The binder, an antibody Fv, covers a helix and a neighboring strand on the ubiquitin-like domain of rice phosphatidylinositol 4-kinase gamma 4. Its heavy chain meets the strand and the end of the helix, while its light chain lies along the helix and reaches a nearby loop.

Target: IVIFLAMPGVAPMPMRVLHSDSVASVKLRIQQFKGFVTTKQRLVFSGHELSLNNSHVRDYGLTDGNVLHLVVR

Starting design: VH: EVQLVQSGAEVKKPGESLKISCKGSGYSLRYAAIGWVRQMPGKGLEWMGIIDFSDSDTRYSPSFQGQVTISADKSITTAYLQWSSLKASDTAMYYCARMDMIDPGMYWGQGTLVTVSS VL: DIVMTQTPLSSPVTLGQPASISCRSSQSLQHEWAPPELSWLQQRPGQPPRLLIYDVSNRASGVPDRFSGSGAGTDFTLKISRVEAEDVGVYYCMQSTFNPTTFGGGTKVEIK

In silico complex, binder last:
Amino acid sequence: IVIFLAMPGVAPMPMRVLHSDSVASVKLRIQQFKGFVTTKQRLVFSGHELSLNNSHVRDYGLTDGNVLHLVVR
Amino acid sequence: EVQLVQSGAEVKKPGESLKISCKGSGYSLRYAAIGWVRQMPGKGLEWMGIIDFSDSDTRYSPSFQGQVTISADKSITTAYLQWSSLKASDTAMYYCARMDMIDPGMYWGQGTLVTVSS
Amino acid sequence: DIVMTQTPLSSPVTLGQPASISCRSSQSLQHEWAPPELSWLQQRPGQPPRLLIYDVSNRASGVPDRFSGSGAGTDFTLKISRVEAEDVGVYYCMQSTFNPTTFGGGTKVEIK
Repeated sequence: IVIFLAMPGVAPMPMRVLHSDSVASVKLRIQQFKGFVTTKQRLVFSGHELSLNNSHVRDYGLTDGNVLHLVVR
Repeated sequence: EVQLVQSGAEVKKPGESLKISCKGSGYSLRYAAIGWVRQMPGKGLEWMGIIDFSDSDTRYSPSFQGQVTISADKSITTAYLQWSSLKASDTAMYYCARMDMIDPGMYWGQGTLVTVSS
Repeated sequence: DIVMTQTPLSSPVTLGQPASISCRSSQSLQHEWAPPELSWLQQRPGQPPRLLIYDVSNRASGVPDRFSGSGAGTDFTLKISRVEAEDVGVYYCMQSTFNPTTFGGGTKVEIK
């Protein structure tokens, strides 16, 4: 699926997420692209944080075209 | 199809400034990042830094921080690598590479040879 | 910075025979629940680098299946099952799991 990553001050960016991608793998790709350390990343969808790194992103109900919010601490 | 075209070879003297370019075509760079890689004569590859076209956010490898400037002009889909004062040790081939978070591919420019000699 | 050490430095190979290139990182690239971001690049003589393998074992588009990648932790391998004349060049491993991105020193593959 393709989702849109929303970061403060930046237009939402498209990101391809595979069925097999864990939350951990999504955070690593964001670190590779934007440099934010994975442990400082907080991903939020529909008001709920994707806090389980071993879970798949789609297990939180994401579907194609959805917006995933990134907060960096 | 992604194509990156870099500016032509440069011959410079120490102390001169230089700005080389990497222009994208064929595929939108709106959501892409451009990385710069140095290859000194007869040597391996060195990562210099990366710029995100969406917000011009720029990150440098520590050994290149303060040594070069990476910038972009989104209106012409072009990234730049710039020195304010060249050194002989800057003699190298410089490559740009394009990445995004959609396509796992990595697409490379043809290289720009920079020669700095007195 | 993560140091990537490649062996051998040079790999002369008889045409049609296999080649194996090793890459070792100074720290584990293993991340729980995610594959390491380790890639292999090919640089033919006089050409820019080209992506062969990403995420340890995935072939990039248009890369022949005689190229395969494997490994985990600190030890990674690129294999060419049957070396062809067009495979001559220098091969680099590249890690992006940890910032900054770093490259191995390169392995030259040549026909003997």

All structures and effects described here are computed, with no laboratory measurement behind them. Residues are numbered sequentially along each chain, and each variant is built on and compared with the incumbent, the best design so far.

## Light-chain 33

What does asparagine do in place of light-chain Trp33? It is predicted to improve binding, and this variant becomes the incumbent. Tryptophan rested against target Asn53 and Asn54, its backbone hydrogen-bonded to Ser22. Asparagine also bonds to Ser22 and adds hydrogen bonds with Asn54, suggesting that this polar loop suits a small polar partner.

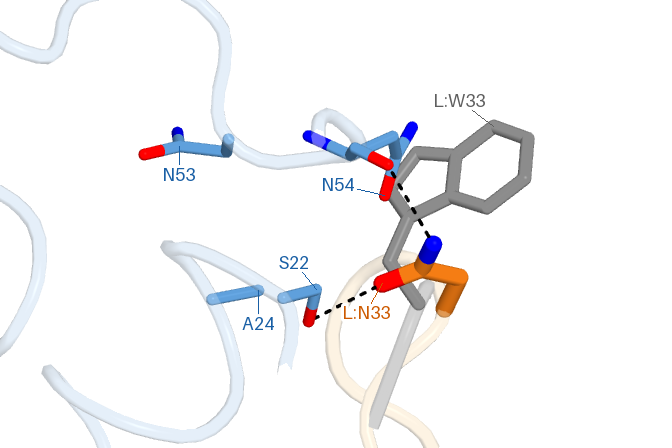
Asparagine (orange) in place of light-chain Trp33 (gray), with target Ser22, Asn53 and Asn54 in blue. Here and below, any dashes link polar atoms that lie close in one sampled model; a bond that most other predictions lack is treated as absent in the text.

## Heavy-chain 59 and 99

How does the heavy chain fare with serine in place of Arg59 and glycine in place of Met99? Predicted affinity is far lower, and no reliable pose emerges. Arg59 had hydrogen-bonded to the backbone of target Gln32, Phe33 and Lys34, while Met99 grazed Phe33. Serine is probably too short for those bonds, though either change could be responsible.

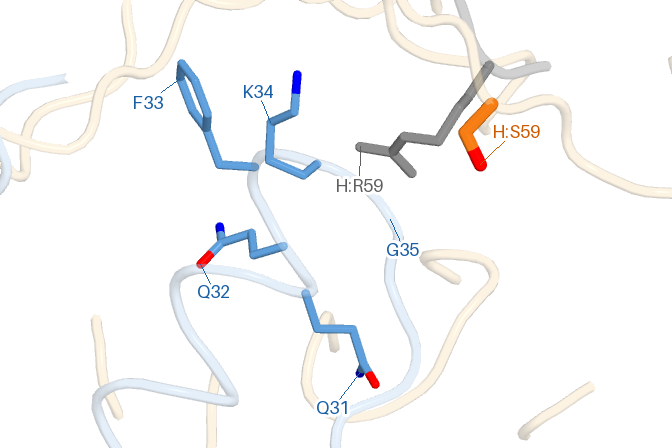
Serine in place of heavy-chain Arg59, with target Gln32, Phe33 and Lys34.

## Heavy-chain 102

Does leucine in place of heavy-chain Ile102 matter? The calculation is essentially indifferent, so isoleucine stays. Both touch target Pro14 and bond through their backbone to Arg16. Leucine trades packing against Arg16 for Val2 and Met15, apparently an even exchange.

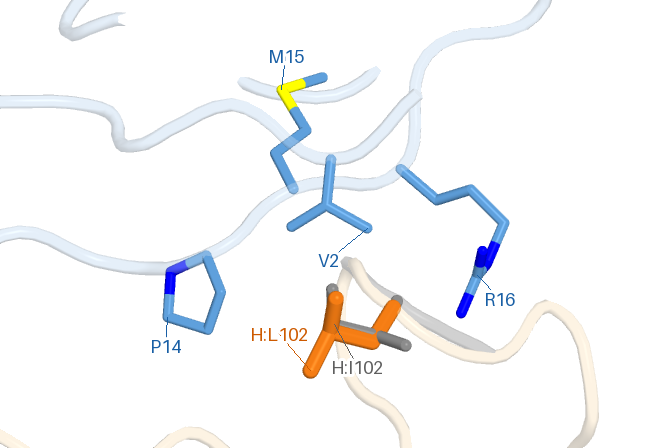
Leucine in place of heavy-chain Ile102, with target Val2, Pro14, Met15 and Arg16.

## Light-chain 34 and 37

What about glycine in place of light-chain Ala34, with phenylalanine in place of Glu37? The pair is strongly disfavored by the calculation, which cannot place the binder with confidence. Alanine had touched target Ala24, Ser25 and Leu28, and glutamate had bonded to the backbone of Arg29. A looser binder loop or the missing bond might explain the result.

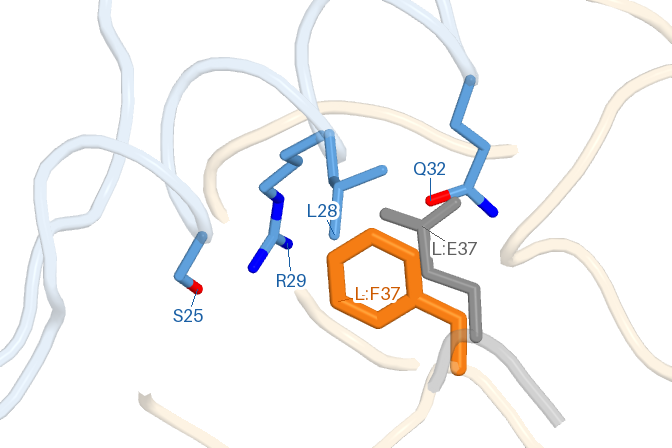
Phenylalanine in place of light-chain Glu37, with target Leu28, Arg29 and Gln32.

## Heavy-chain 101 and light-chain 31

What follows from aspartate in place of heavy-chain Met101 and threonine in place of light-chain His31? They are expected to hurt badly, leaving the pose uncertain. Methionine lay among target Met13, Met15 and Phe33, and histidine touched Leu28 and bonded to Thr38. A charge in methionine's hydrophobic patch is plausibly costly, but its effect is not isolated.

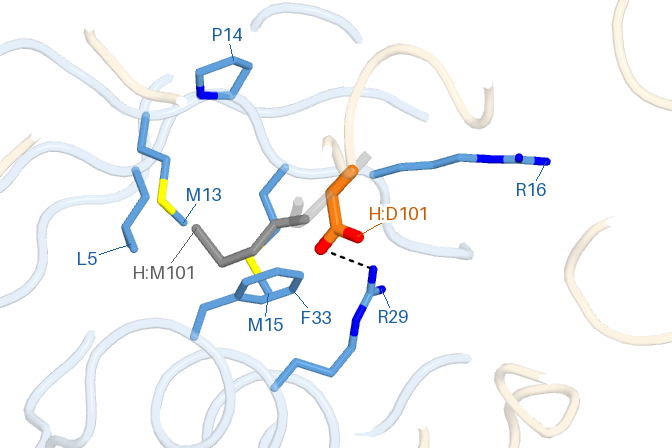
Aspartate in place of heavy-chain Met101, with target Met13, Met15 and Phe33.

## Heavy-chain 33 and light-chain 96

How do phenylalanine in place of heavy-chain Ala33 and lysine in place of light-chain Ser96 fare? Predicted affinity is higher, and both are carried forward. Alanine reached only target Phe33, whereas the new ring also meets Met13 and Lys34. Lysine touches target Gln32 but lacks serine's hydrogen bond to it. Fuller hydrophobic packing may be the reason, although the changes came together.

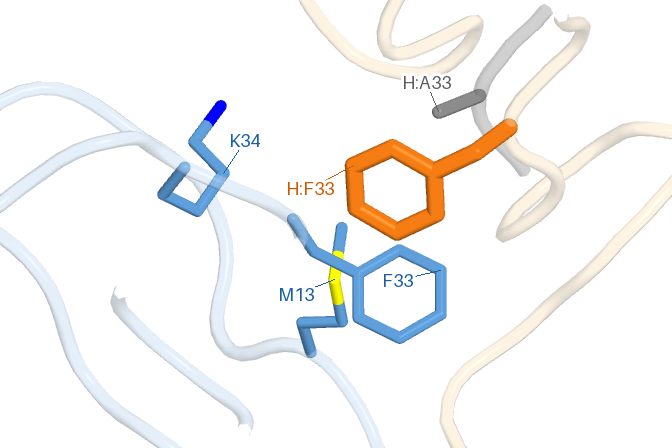
Phenylalanine in place of heavy-chain Ala33, with target Met13, Phe33 and Lys34.

## Light-chain 32

What happens with glutamine in place of light-chain Glu32? Predicted binding hardly moves, and glutamate stays. Glutamine still touches target Ala24 and Asn53 but drops the hydrogen bond to Asn53, so neither that bond nor the charge seems decisive.

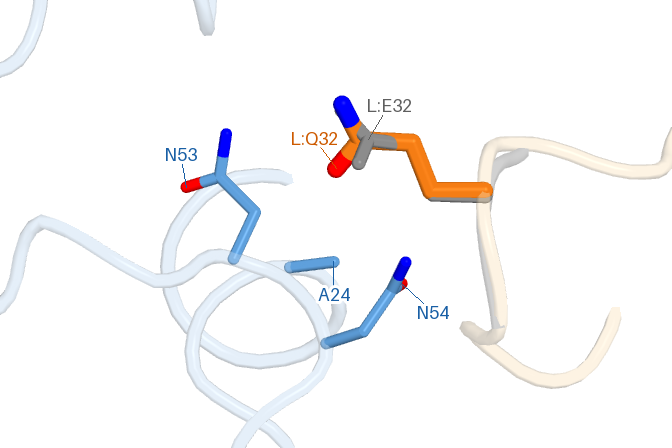
Glutamine in place of light-chain Glu32, with target Ala24, Asn53 and Asn54.

## Heavy-chain 33 and 99

What if the heavy chain takes leucine in place of Phe33 and tryptophan in place of Met99? This is predicted to impair binding severely. Leucine keeps contact with target Phe33 but loses Met13 and Lys34, and tryptophan finds no partner beyond that same phenylalanine. Heavy-chain Asp57 also loses its salt bridge to target Lys34. Bulk at one position apparently cannot replace it at the other.

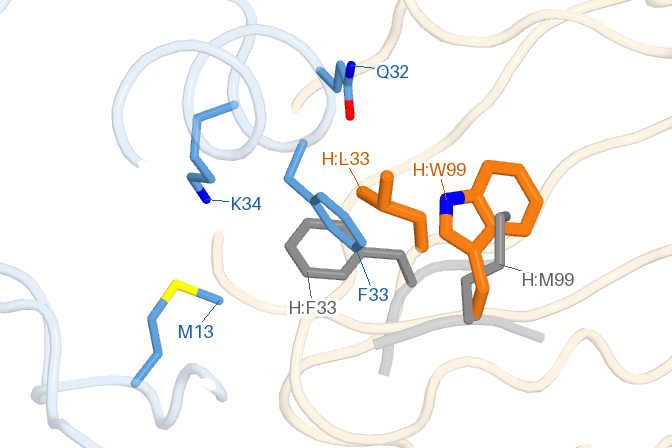
Leucine in place of heavy-chain Phe33 and tryptophan in place of Met99, with target Met13, Phe33 and Lys34.

## Heavy-chain 101 and light-chain 37

What comes of valine in place of heavy-chain Met101 and tryptophan in place of light-chain Glu37? Predicted affinity falls sharply, with no dependable pose. Methionine had spanned target Met13, Met15, Arg29 and Phe33, while glutamate only brushed Arg29 and Gln32. Valine may be too short, or tryptophan too large.

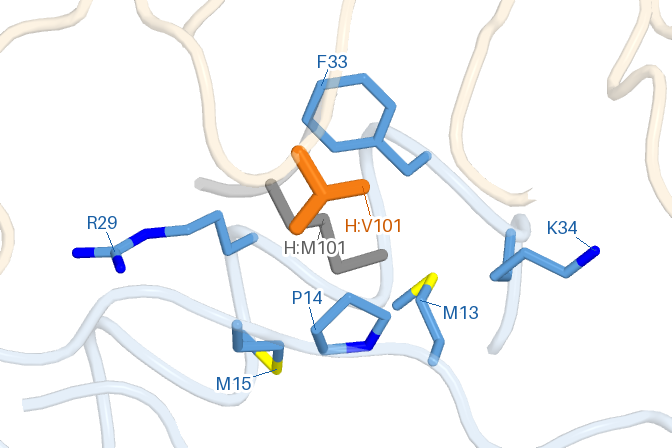
Valine in place of heavy-chain Met101, with target Met13, Met15, Arg29 and Phe33.

## Heavy-chain 52 and 57

How about glutamine in place of heavy-chain Asp52 and tryptophan in place of Asp57? The variant is expected to hurt binding. Both aspartates formed salt bridges with target Lys34. Glutamine hydrogen-bonds to that lysine and touches Met13, and tryptophan leans on the lysine, but these neutral contacts seem a poor substitute for paired charges.

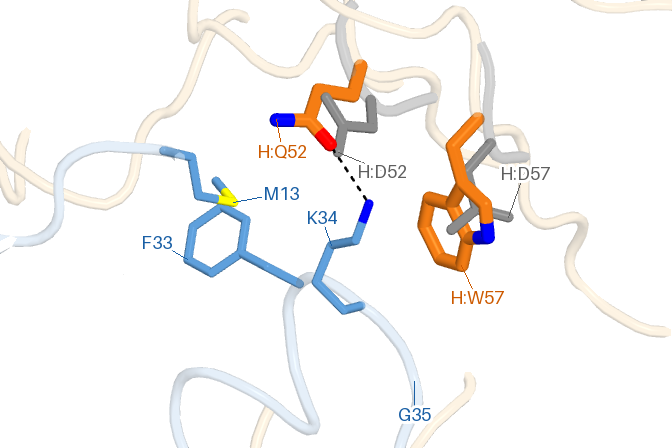
Glutamine in place of heavy-chain Asp52 and tryptophan in place of Asp57, with target Met13 and Lys34.

## Heavy-chain 57 and light-chain 34

Where do tyrosine in place of heavy-chain Asp57 and histidine in place of light-chain Ala34 lead? The calculation heavily disfavors them. Tyrosine replaces a salt bridge to target Lys34 with simple packing. Histidine still touches target Ser25, but its light-chain neighbors lose contacts with target Asn53 and Asn54, perhaps because its bulk shifts their loop.

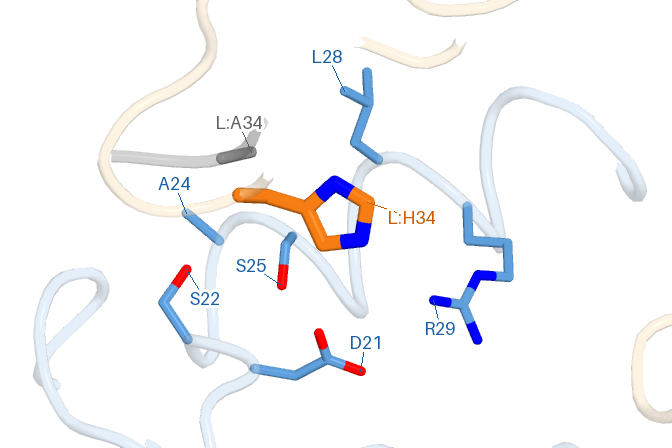
Histidine in place of light-chain Ala34, with target Ala24, Ser25 and Leu28.

## Heavy-chain 31 and 102

What is the effect of tryptophan in place of heavy-chain Tyr31, alongside leucine in place of Ile102? Predicted affinity is about level, so neither is kept. Either aromatic ring covers target Met13 and Pro14, and leucine repeats its earlier exchange of contacts.

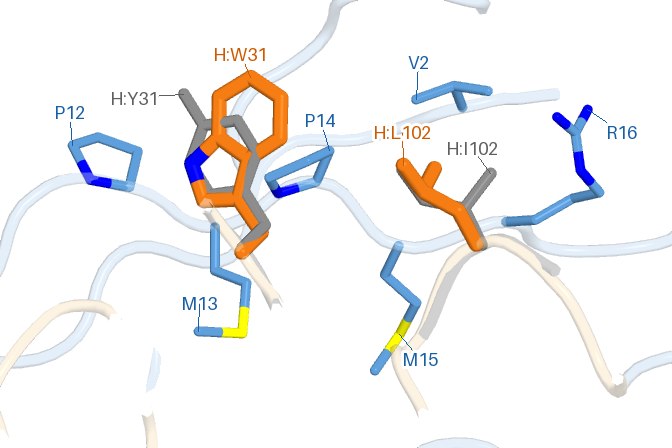
Tryptophan in place of heavy-chain Tyr31 and leucine in place of Ile102, with target Met13, Pro14, Met15 and Arg16.

## Heavy-chain 54 and light-chain 33

Do valine in place of heavy-chain Ser54 and glutamine in place of light-chain Asn33 make a difference? They are predicted to impair binding. Valine sits against target Met13, which serine only grazed, but glutamine loses asparagine's hydrogen bonds with Ser22 and Asn54. The longer amide probably fits that loop less well.

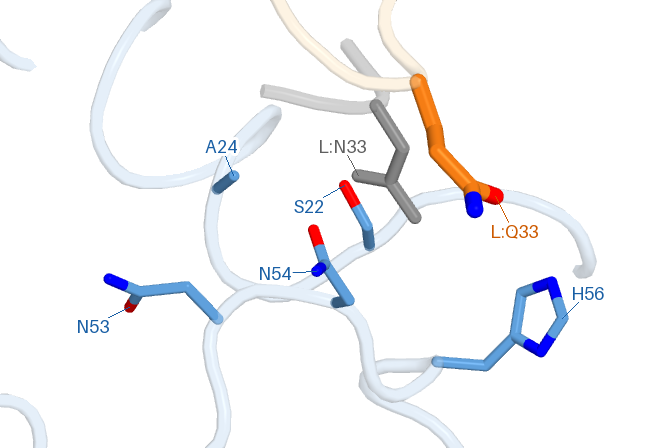
Glutamine in place of light-chain Asn33, with target Ser22, Asn53 and Asn54.

## Light-chain 33 and 37

What if the light chain has aspartate in place of Asn33 and phenylalanine in place of Glu37? Little difference is expected, and the incumbent stands. Aspartate keeps only the bond from its own backbone to target Asn54, while phenylalanine lies against Leu28 and Arg29. A loss and a gain may cancel. The ring is tolerated here, so the earlier setback may have owed more to glycine at light-chain 34 or to the different incumbent.

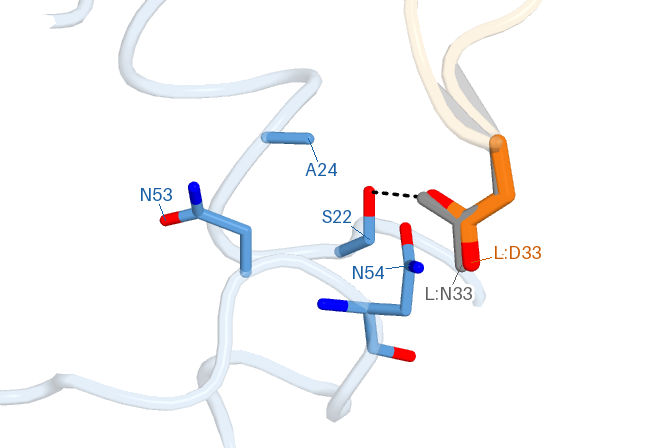
Aspartate in place of light-chain Asn33, with target Ser22, Asn53 and Asn54.

## Heavy-chain 33 and 59

How does leucine in place of heavy-chain Phe33 combine with glycine in place of Arg59? Predicted affinity is much lower, and the pose is unresolved. Glycine has no side chain to reach the backbone of target Gln32 and Phe33, and leucine covered less surface than phenylalanine before. Both losses may contribute.

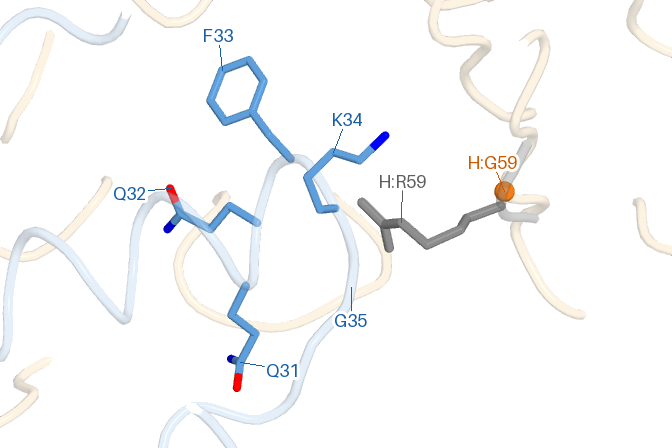
Glycine in place of heavy-chain Arg59, with target Gln32, Phe33 and Lys34.

## Light-chain 31 and 96

What about phenylalanine in place of light-chain His31, with serine back in place of Lys96? The pair is favored by the calculation and is kept. Histidine touched only target Leu28, whereas phenylalanine also reaches Ala24 and Thr38. Serine maintains contact with target Gln32, and light-chain Glu37 regains its bond to the backbone of target Arg29. Broader packing along the helix is a plausible cause, though serine may share the credit.

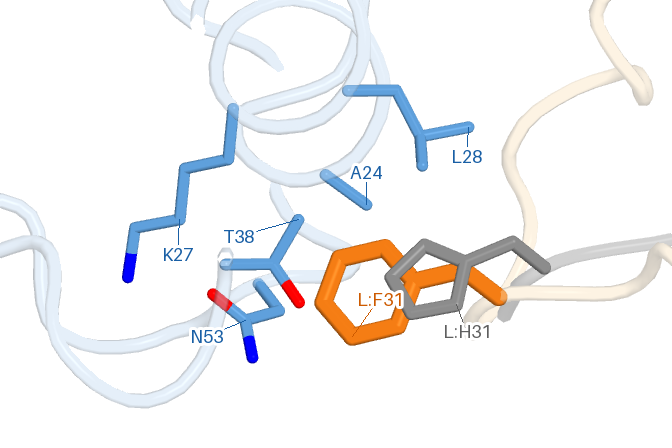
Phenylalanine in place of light-chain His31, with target Ala24, Leu28 and Thr38.

## What the predictions favor

This last variant is the best overall, differing from the start by heavy-chain Phe33 and light-chain Phe31 and Asn33. Its predicted binding is far better than the start's, and its modelled interface is moderately confident.

Final design: VH: EVQLVQSGAEVKKPGESLKISCKGSGYSLRYAFIGWVRQMPGKGLEWMGIIDFSDSDTRYSPSFQGQVTISADKSITTAYLQWSSLKASDTAMYYCARMDMIDPGMYWGQGTLVTVSS VL: DIVMTQTPLSSPVTLGQPASISCRSSQSLQFENAPPELSWLQQRPGQPPRLLIYDVSNRASGVPDRFSGSGAGTDFTLKISRVEAEDVGVYYCMQSTFNPTTFGGGTKVEIK

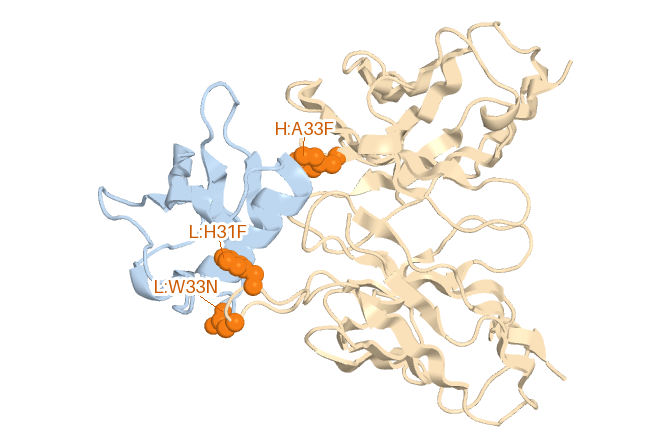
The final complex, with the target pale blue, the binder pale orange and side chains that differ from the start as orange spheres.

In the heavy chain, the predictions favor aromatic Phe33 and long, nonpolar Met101 over the target's Met13, Met15 and Phe33 patch. They also favor aspartates at 52 and 57, which join Asp55 around target Lys34, and Arg59 reaching the backbone at the helix end. Heavy-chain 31 and 102 accept similar replacements.

In the light chain, they favor phenylalanine at 31 and small Ala34 against the helix, with Asn33 bonding to target Ser22 and Asn54.

Most evidence comes from paired changes, but it argues against shortening heavy-chain 33, 59 or 101, putting charge into the hydrophobic patch, trading salt bridges for aromatic rings, or crowding light-chain 33 and 34.